# A three-helix minibinder against RsfS

The target is ribosomal silencing factor RsfS from Bacteroidota, a protein that keeps ribosomal subunits from joining. The site is a stretch of sheet bearing aromatic and aliphatic side chains, bordered by acidic loops and a helical region.

Target sequence: MSTQVKVKRRSKLVAEELTDLIVDSIQEIKGKNIVKLDLRLLEDAPTDFFIICEGTSTTQVKGISDNIQRRLKETGLLASHVEGERNALWICLDYFTVVVHVFYPETRHFYELEDLWGDATITQYGSL

Starting binder sequence: MKLKDEYLKEIEDVYEEYAKKSPTLARFIIYFYKIAEKGNSEEEAKKVFDKFKRYIIGLIKLQ

Predicted starting complex, target first:
Amino acid sequence: MSTQVKVKRRSKLVAEELTDLIVDSIQEIKGKNIVKLDLRLLEDAPTDFFIICEGTSTTQVKGISDNIQRRLKETGLLASHVEGERNALWICLDYFTVVVHVFYPETRHFYELEDLWGDATITQYGSL
Amino acid sequence: MKLKDEYLKEIEDVYEEYAKKSPTLARFIIYFYKIAEKGNSEEEAKKVFDKFKRYIIGLIKLQ
């Protein structure tokens, strides 16, 4: 059996399953105000989903980012690019079909990314 | 049309500066270029350009 067999390409549901794991990873560390933006209906959209959330401190923002990366690495998936980890006011994790934005609260209020992508379908997650 | 060309040129300039530094930025900048290019009016192009500035410039300035 070839050890280099590409992971079998799944249907478009793979990206949505990835968002479920990411949201669970955020909830595990008590991340707050979790929102999913579904961009799949936008023409030429650069990704399928945004996940946006916040931590109450820069330490928690970094912790949320680390837990997402840890949990996804356990499934064999590494972010293609990560930005903003040094100061942890806004960390961007790029998983290609899903882009995750982890914010410090004041930074989130300043940028209001949900408003910029207002044509997206929005799902809000409770802190259950 | 004249302002639309200015918007497209600014998006191109940002792409040339940042595309090699961040594949994520490169992908999103291309998206904004495409939708700005498709706009049929100066108002549509300006709306796209305003989104571009807020989102992309914000990502460039990550602390």
């Amino acid at each position: 059996m070839s050890t280099q067999v590409k992971v079998k390409r799944r249907s478009k549901l793979v990206a949505e399953e990835l968002t479920d794991l990411i949201v669970d990873s955020i909830q595990e560390i008590k991340g707050k105000n979790i929102v999913k933006l579904d961009l799949r209906l936008l023409e030429d959209a650069p990704t399928d989903f945004f996940i946006i959330c916040e931590g109450t401190s820069t330490t928690q923002v970094k912790g949320i980012s680390d837990n997402i990366q840890r949990r996804l690495k356990e499934t064999g998936l590494l972010a293609s690019h990560v930005e903003g980890e040094r100061n942890a006011l806004w960390i961007c994790l790029d998983y290609f079909t899903v882009v995750v934005h982890v914010f410090y609260p004041e930074t989130r209020h300043f940028y209001e990314l949900e408003d910029l992508w207002g044509d997206a379908t929005i799902t809000q997650y409770g802190s259950l | 049309m004249k302002l639309k060309d200015e918007y497209l040129k600014e998006i191109e300039d940002v792409y040339e500066e940042y595309a090699k530094k961040s594949p994520t930025l490169a992908r999103f900048i291309i998206y904004f270029y495409k939708i700005a290019e498709k706009g049929n009016s100066e108002e549509e192009a300006k709306k796209v350009f305003d989104k571009f500035k807020r989102y992309i410039i914000g990502l460039i300035k990550l602390q």

The 63-residue binder meets this site mainly through helices 2 and 3. All structures and outcomes here come from computational prediction and scoring of the interface, not from measurement. Each candidate makes swaps in the running best binder and replaces it only if superior by the score.

## Helix 3 and the middle of helix 2

The first candidate is Y55E/Q63R. Binder Y55 hydrogen-bonds to target H101 and rests against H101 and L113, while terminal Q63 grazes target G84, R86 and N87. Predicted affinity falls. E55 lies against target Y111, L113 and L116, and R63 forms a salt bridge with target E83. The new charge pair apparently does not offset the costs, which could come from either swap.

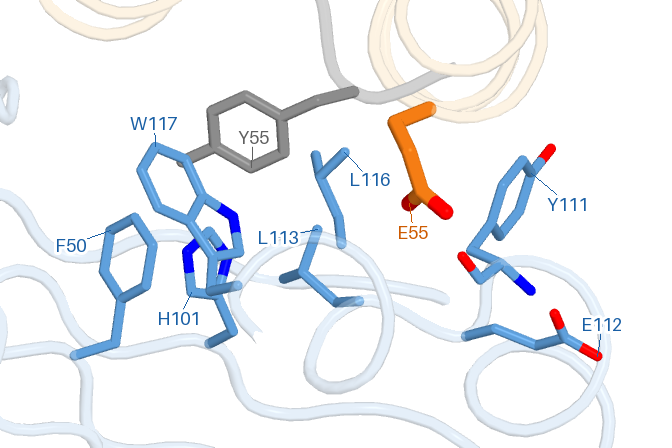
Y55E, with the old side chain gray, the new one orange, and target residues including H101, Y111 and L113 blue. The close-ups each come from a single predicted structure, whose polar contacts are dashed; a bond that most other predictions lack is treated as absent in the text.

R27Y/Y31E alters helix 2. R27 pairs with target D94 and hydrogen-bonds to the backbone of P46 and F96; binder Y31 covers target D44, A45, P46 and W117. The change is computed to be strongly unfavorable, and no reliable binding geometry emerges. Removing a cation and adding an anion probably suits this acidic edge poorly.

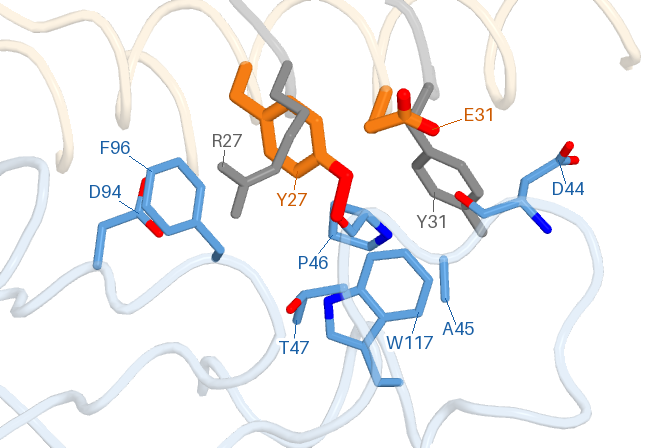
R27Y/Y31E near target D44, P46, D94 and F96.

In R54K/L59N, the outgoing arginine touches target Y111 and L116 and pairs with E112, while the leucine lies on target W90 and C92. Predicted binding is improved, and this becomes the running best. K54 keeps those contacts, but its hydrogen bonding to the target backbone moves from Y111 and E112 to F110. N59 retains target W90, and binder F28 now reaches target W117. The helices may settle more closely, though neither swap can be credited alone.

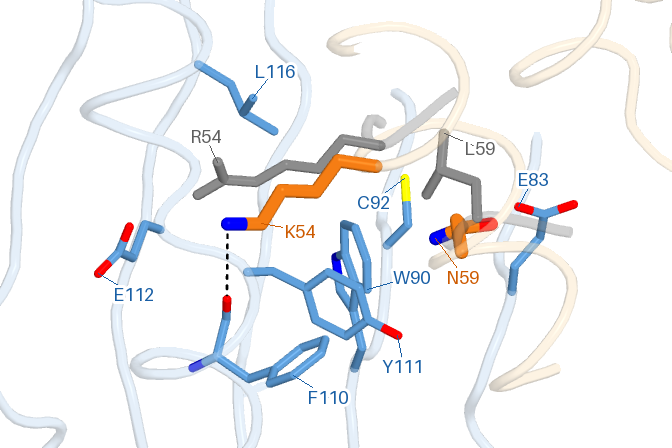
R54K/L59N with target W90, C92, F110, Y111 and E112.

Y55E/Q63R returns on this new background, where Y55 contacts target F50, W90, H101, L113 and W117, and Q63 touches target E83 and makes a backbone hydrogen bond to R86. Predicted affinity falls sharply, and the binder cannot be placed with confidence. The larger penalty suggests that the effect of these swaps depends on their neighbors.

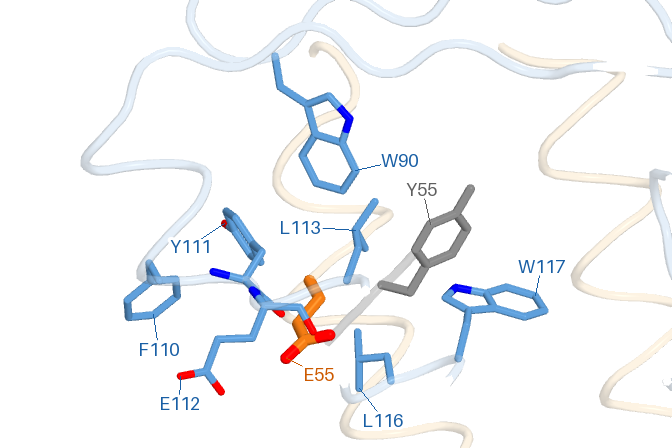
Y55E laid onto the earlier design's pose, near target W90, L113 and W117.

## The hydrophobic floor and its rim

F28K/K54R replaces a ring seated among target P46, T47, F50, V99 and W117, along with the lysine beside target E112. The candidate is far inferior by the score and has no dependable pose. Since arginine at 54 was compatible with docking in the starting design, a charge buried at 28 is the likelier cause.

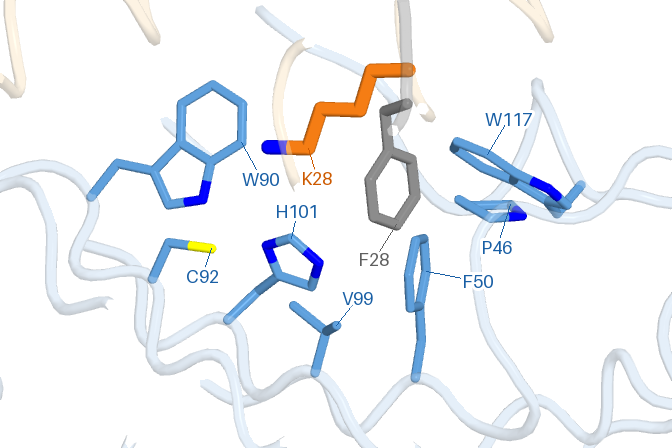
F28K among target P46, F50, V99 and W117.

With I35L/K38G/Q63K, the swaps move to the rim. I35 brushes target E43, K38 forms salt bridges with target E43 and D44, and Q63 meets target E83 and R86. Predicted binding is reduced. L35 and G38 make no lasting contact, and K63 keeps target E83 but loses the bond to R86. The missing salt bridges and glycine's weak helix propensity may both contribute.

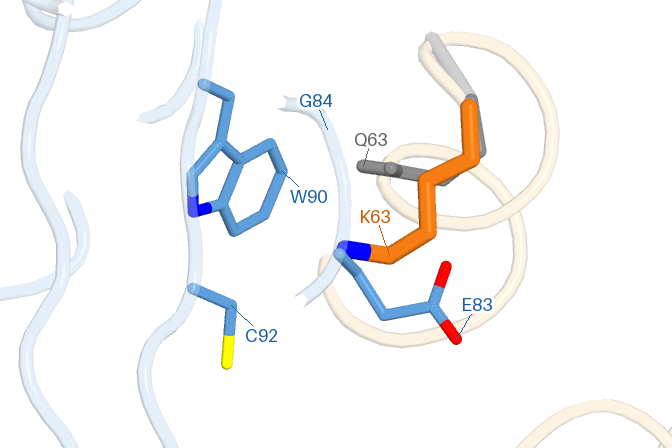
Q63K beside target E83, G84 and W90.

R27M/K54L/Y55F exchanges the binder's partners for target D94 and E112, and removes the hydroxyl from the ring beside target H101. The set is computed to be highly unfavorable, leaving the pose uncertain. Methionine and leucine preserve bulk but cannot form salt bridges, a plausible cost at an acidic rim.

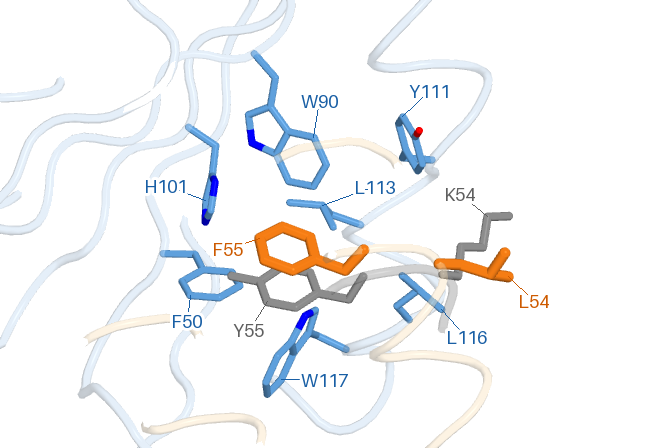
Y55F and K54L laid onto the earlier design's pose, near target H101, Y111 and L116.

F28Y/Q63R adds a hydroxyl to the ring over target F50 and V99 and changes the terminal glutamine next to target E83. Predicted binding is greatly reduced. Y28 keeps only target P46 and F50, and binder F32, K54 and Y55 each lose packing, although R63 pairs with target E83. The nonpolar floor may have little room for a hydroxyl, but that effect is not isolated.

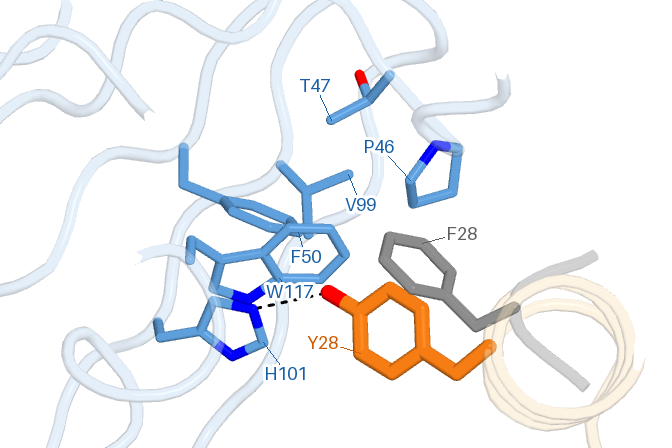
F28Y with target P46, T47, F50, V99 and W117.

In G58N/Q63H, the glycine initially skims target W90 and Y111, and the glutamine contacts target E83 and R86. The score rates the pair far inferior. N58 rests against target Y111 and bonds to it through its backbone, while H63 hardly reaches target E83. Binder F28 and F32 lose target W117, suggesting that added bulk at 58 may lever the helices away.

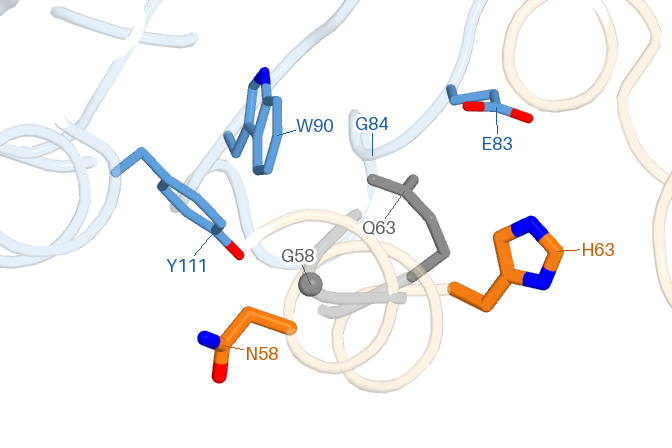
G58N/Q63H near target E83, W90 and Y111.

K20D/Y55G combines a helix 1 position lacking steady target contact with the tyrosine that spans target F50, W90, H101, L113 and W117. Predicted affinity falls steeply. G55 only grazes target Y111, and the binder shifts, gaining backbone bonds to target E83 but losing the link from binder K38 to target E43. Glycine probably leaves a cavity and loosens helix 3.

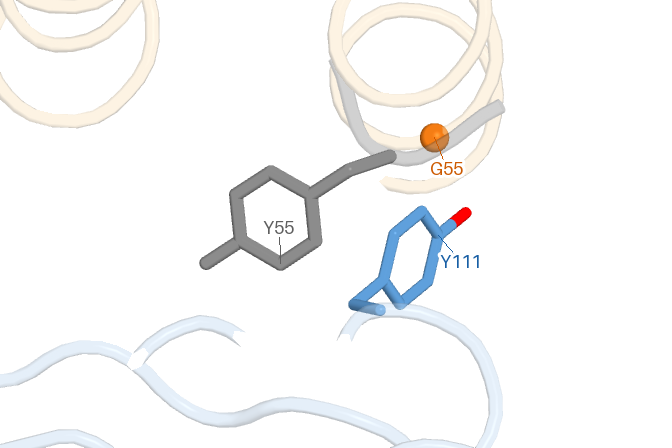
Y55G near target Y111, with the old binder laid onto the new pose.

## The acidic loops

T24R/R27K changes the binder residues that hold target D94, T24 by a hydrogen bond and R27 by a salt bridge. The result is computed to be very unfavorable, with no trustworthy pose. Extra positive charge is evidently insufficient: arginine may crowd the threonine's space, and lysine offers different hydrogen-bond geometry from arginine.

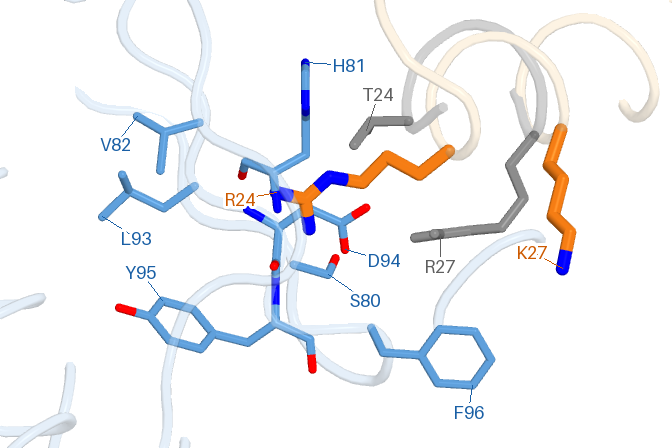
T24R/R27K laid onto the earlier design's pose, near target H81, D94 and F96.

F32V/K38M replaces a ring touching target W117 and the lysine paired with target E43 and D44. Predicted binding is much reduced. Neither new side chain holds a contact, and binder F28, K54 and Y55 lose some packing. As with glycine at 38, the lost charge is a likely contributor, here alongside lost bulk at 32.

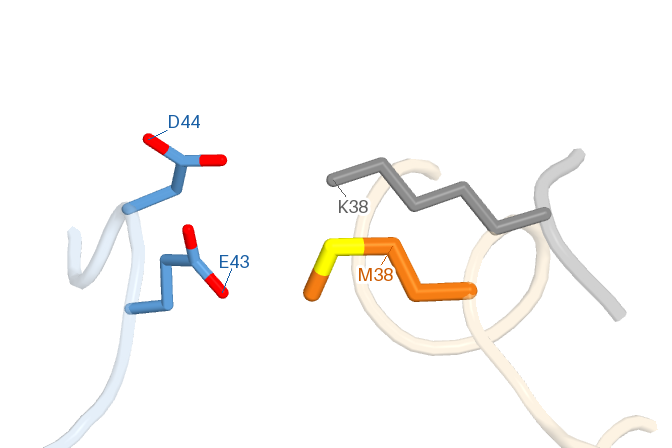
K38M beside target E43 and D44.

K38Y/K51L/L62Q changes the same lysine, together with K51, which leans on target L116, and L62, which lies against target W90 and Y111. This candidate is markedly inferior by the score. Its placement is too uncertain to assign contacts, but it plausibly gives up both charge pairing and nonpolar cover for the target's rings.

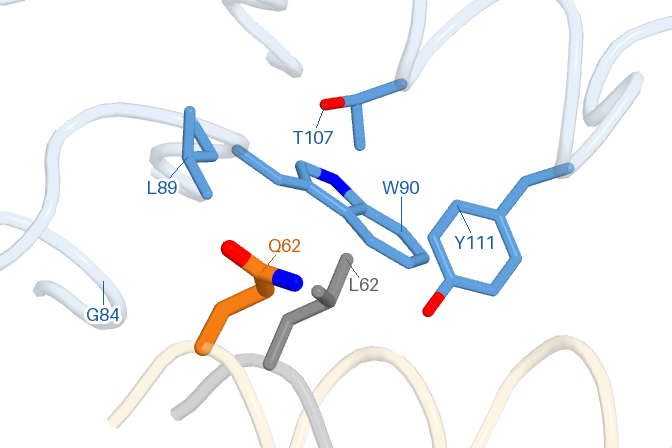
L62Q near target L89, W90 and Y111.

## The tryptophan surfaces and the periphery

Y55I/N59L/Q63R replaces the broadly packed tyrosine, the asparagine on target W90 and the glutamine by target E83. Predicted affinity falls. I55 reaches only target L116, L59 keeps target W90, and R63 pairs with target E83. Binder F28 and F32 both lose target W117, so thinner packing around that tryptophan may be responsible.

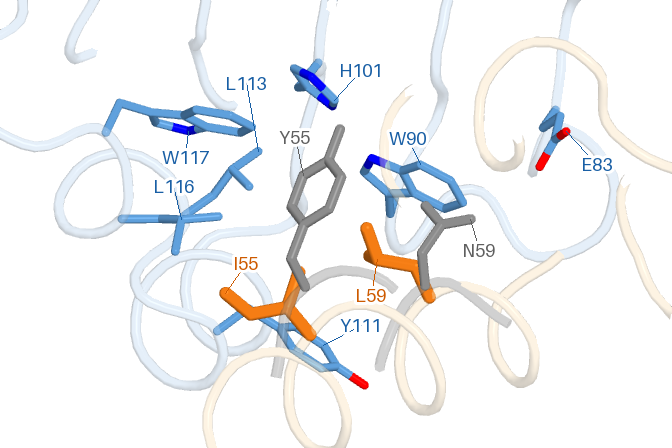
Y55I and N59L with target W90, H101, L116 and W117.

D5E/F32Y/Y55E involves D5, which has no steady target contact, F32 on target W117, and Y55 amid target F50, W90, H101, L113 and W117. Predicted affinity rises, making this the running best. E55 lies against target L113 and W117 and hydrogen-bonds to the latter, presumably at the indole NH. Y32 only brushes that tryptophan, and E5 stays out of contact. The new bond may help, but Y55E also appears in inferior candidates alongside Q63R, so its value seems to depend on the accompanying swaps.

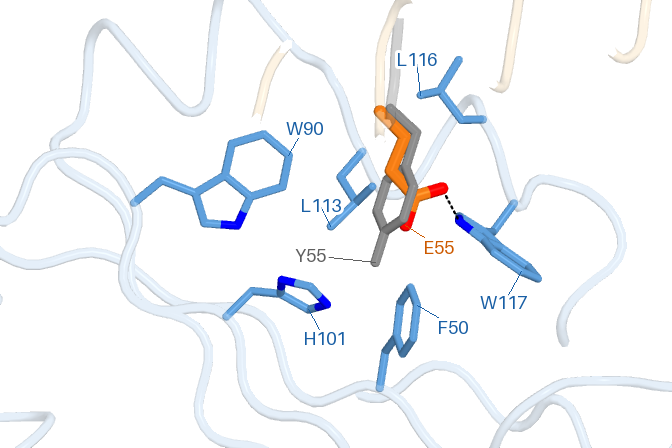
Y55E with target H101, L113, L116 and W117.

Y31V/K54I/E55W then alters the tyrosine over target P46 and W117, the lysine bonded to the backbone of target F110, and the newly installed glutamate. Predicted binding is severely reduced, and no convincing pose is found. Valine and isoleucine are short, branched and less suited to helices, and tryptophan cannot accept hydrogen bonds as glutamate does; any of these could matter.

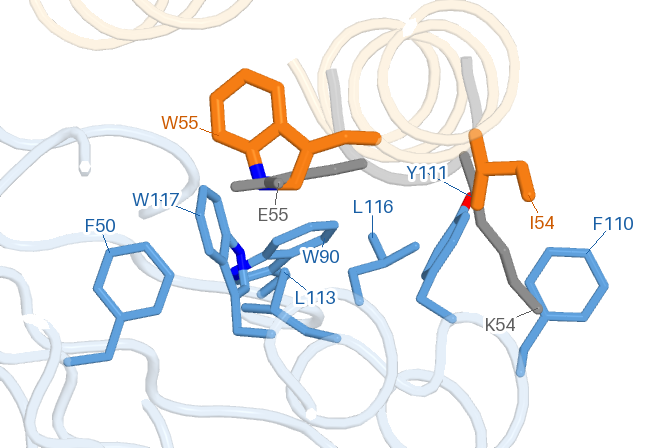
E55W and K54I near target F110, Y111, L113 and W117.

In A19K/L25I/K46D, binder A19 and K46 have no stable target contact, and L25 lightly touches target E83. The combination is computed to be strongly unfavorable. The new residues are just as peripheral, and binder F28 loses target T47. The contacts do not explain so large an effect.

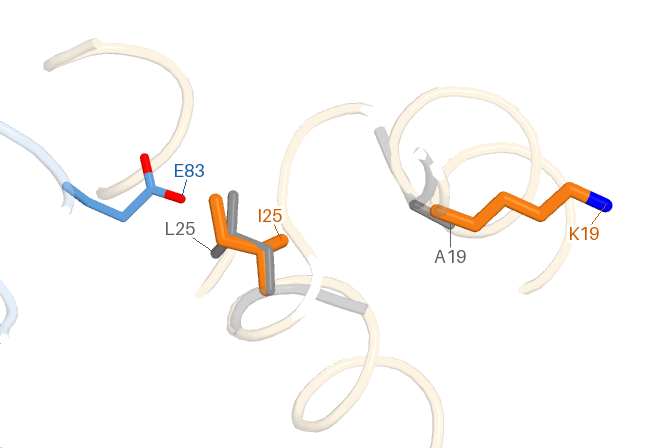
L25I and A19K, with target E83.

I35Q/Q63R replaces an isoleucine without steady contact and a glutamine that now hydrogen-bonds to target E83. Predicted affinity falls substantially. Q35 gains target L116, but R63 holds no contact and binder F28 loses target T47. The lost terminal bond may contribute, though the swaps are not tested separately.

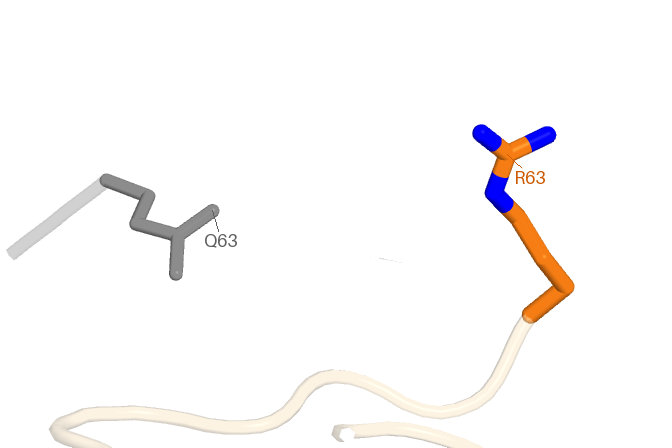
Q63R with the old binder laid onto the new pose and no target residue close enough to draw.

## The whole interface

The overall best carries D5E/F32Y/R54K/Y55E/L59N. It is far superior to the start by the score, and its interface is predicted with confidence.

Final binder sequence: MKLKEEYLKEIEDVYEEYAKKSPTLARFIIYYYKIAEKGNSEEEAKKVFDKFKKEIIGNIKLQ

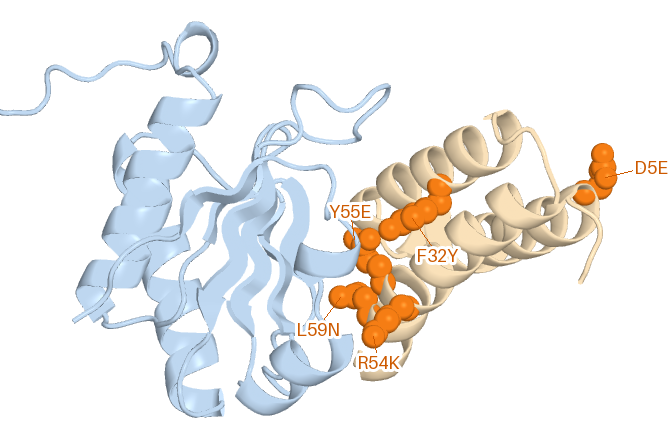
The final complex, with the target pale blue, the binder pale orange and side chains that differ from the start as orange spheres.

The predictions favor an aromatic center on helix 2, with phenylalanine at 28 over target F50 and V99 and tyrosine at 31 over target P46 and W117. Around it they favor polar partners for the acidic rim: a small hydrogen-bonding residue at 24 and arginine at 27 for target D94, and lysine at 38 for target E43 and D44.

On helix 3, the favored set has lysine at 54 reaching the backbone of target F110, glutamate at 55 bonded to target W117, and asparagine at 59 and leucine at 62 on target W90. The glutamate is favored only in company with binder E5, Y32 and an unchanged Q63.

The predictions argue against polar groups at 28, loss of the rim cations, glycine at 55, added bulk at 58 and replacement of Q63, even when a new salt bridge forms. Because every candidate combines swaps, these preferences for single positions remain inferences.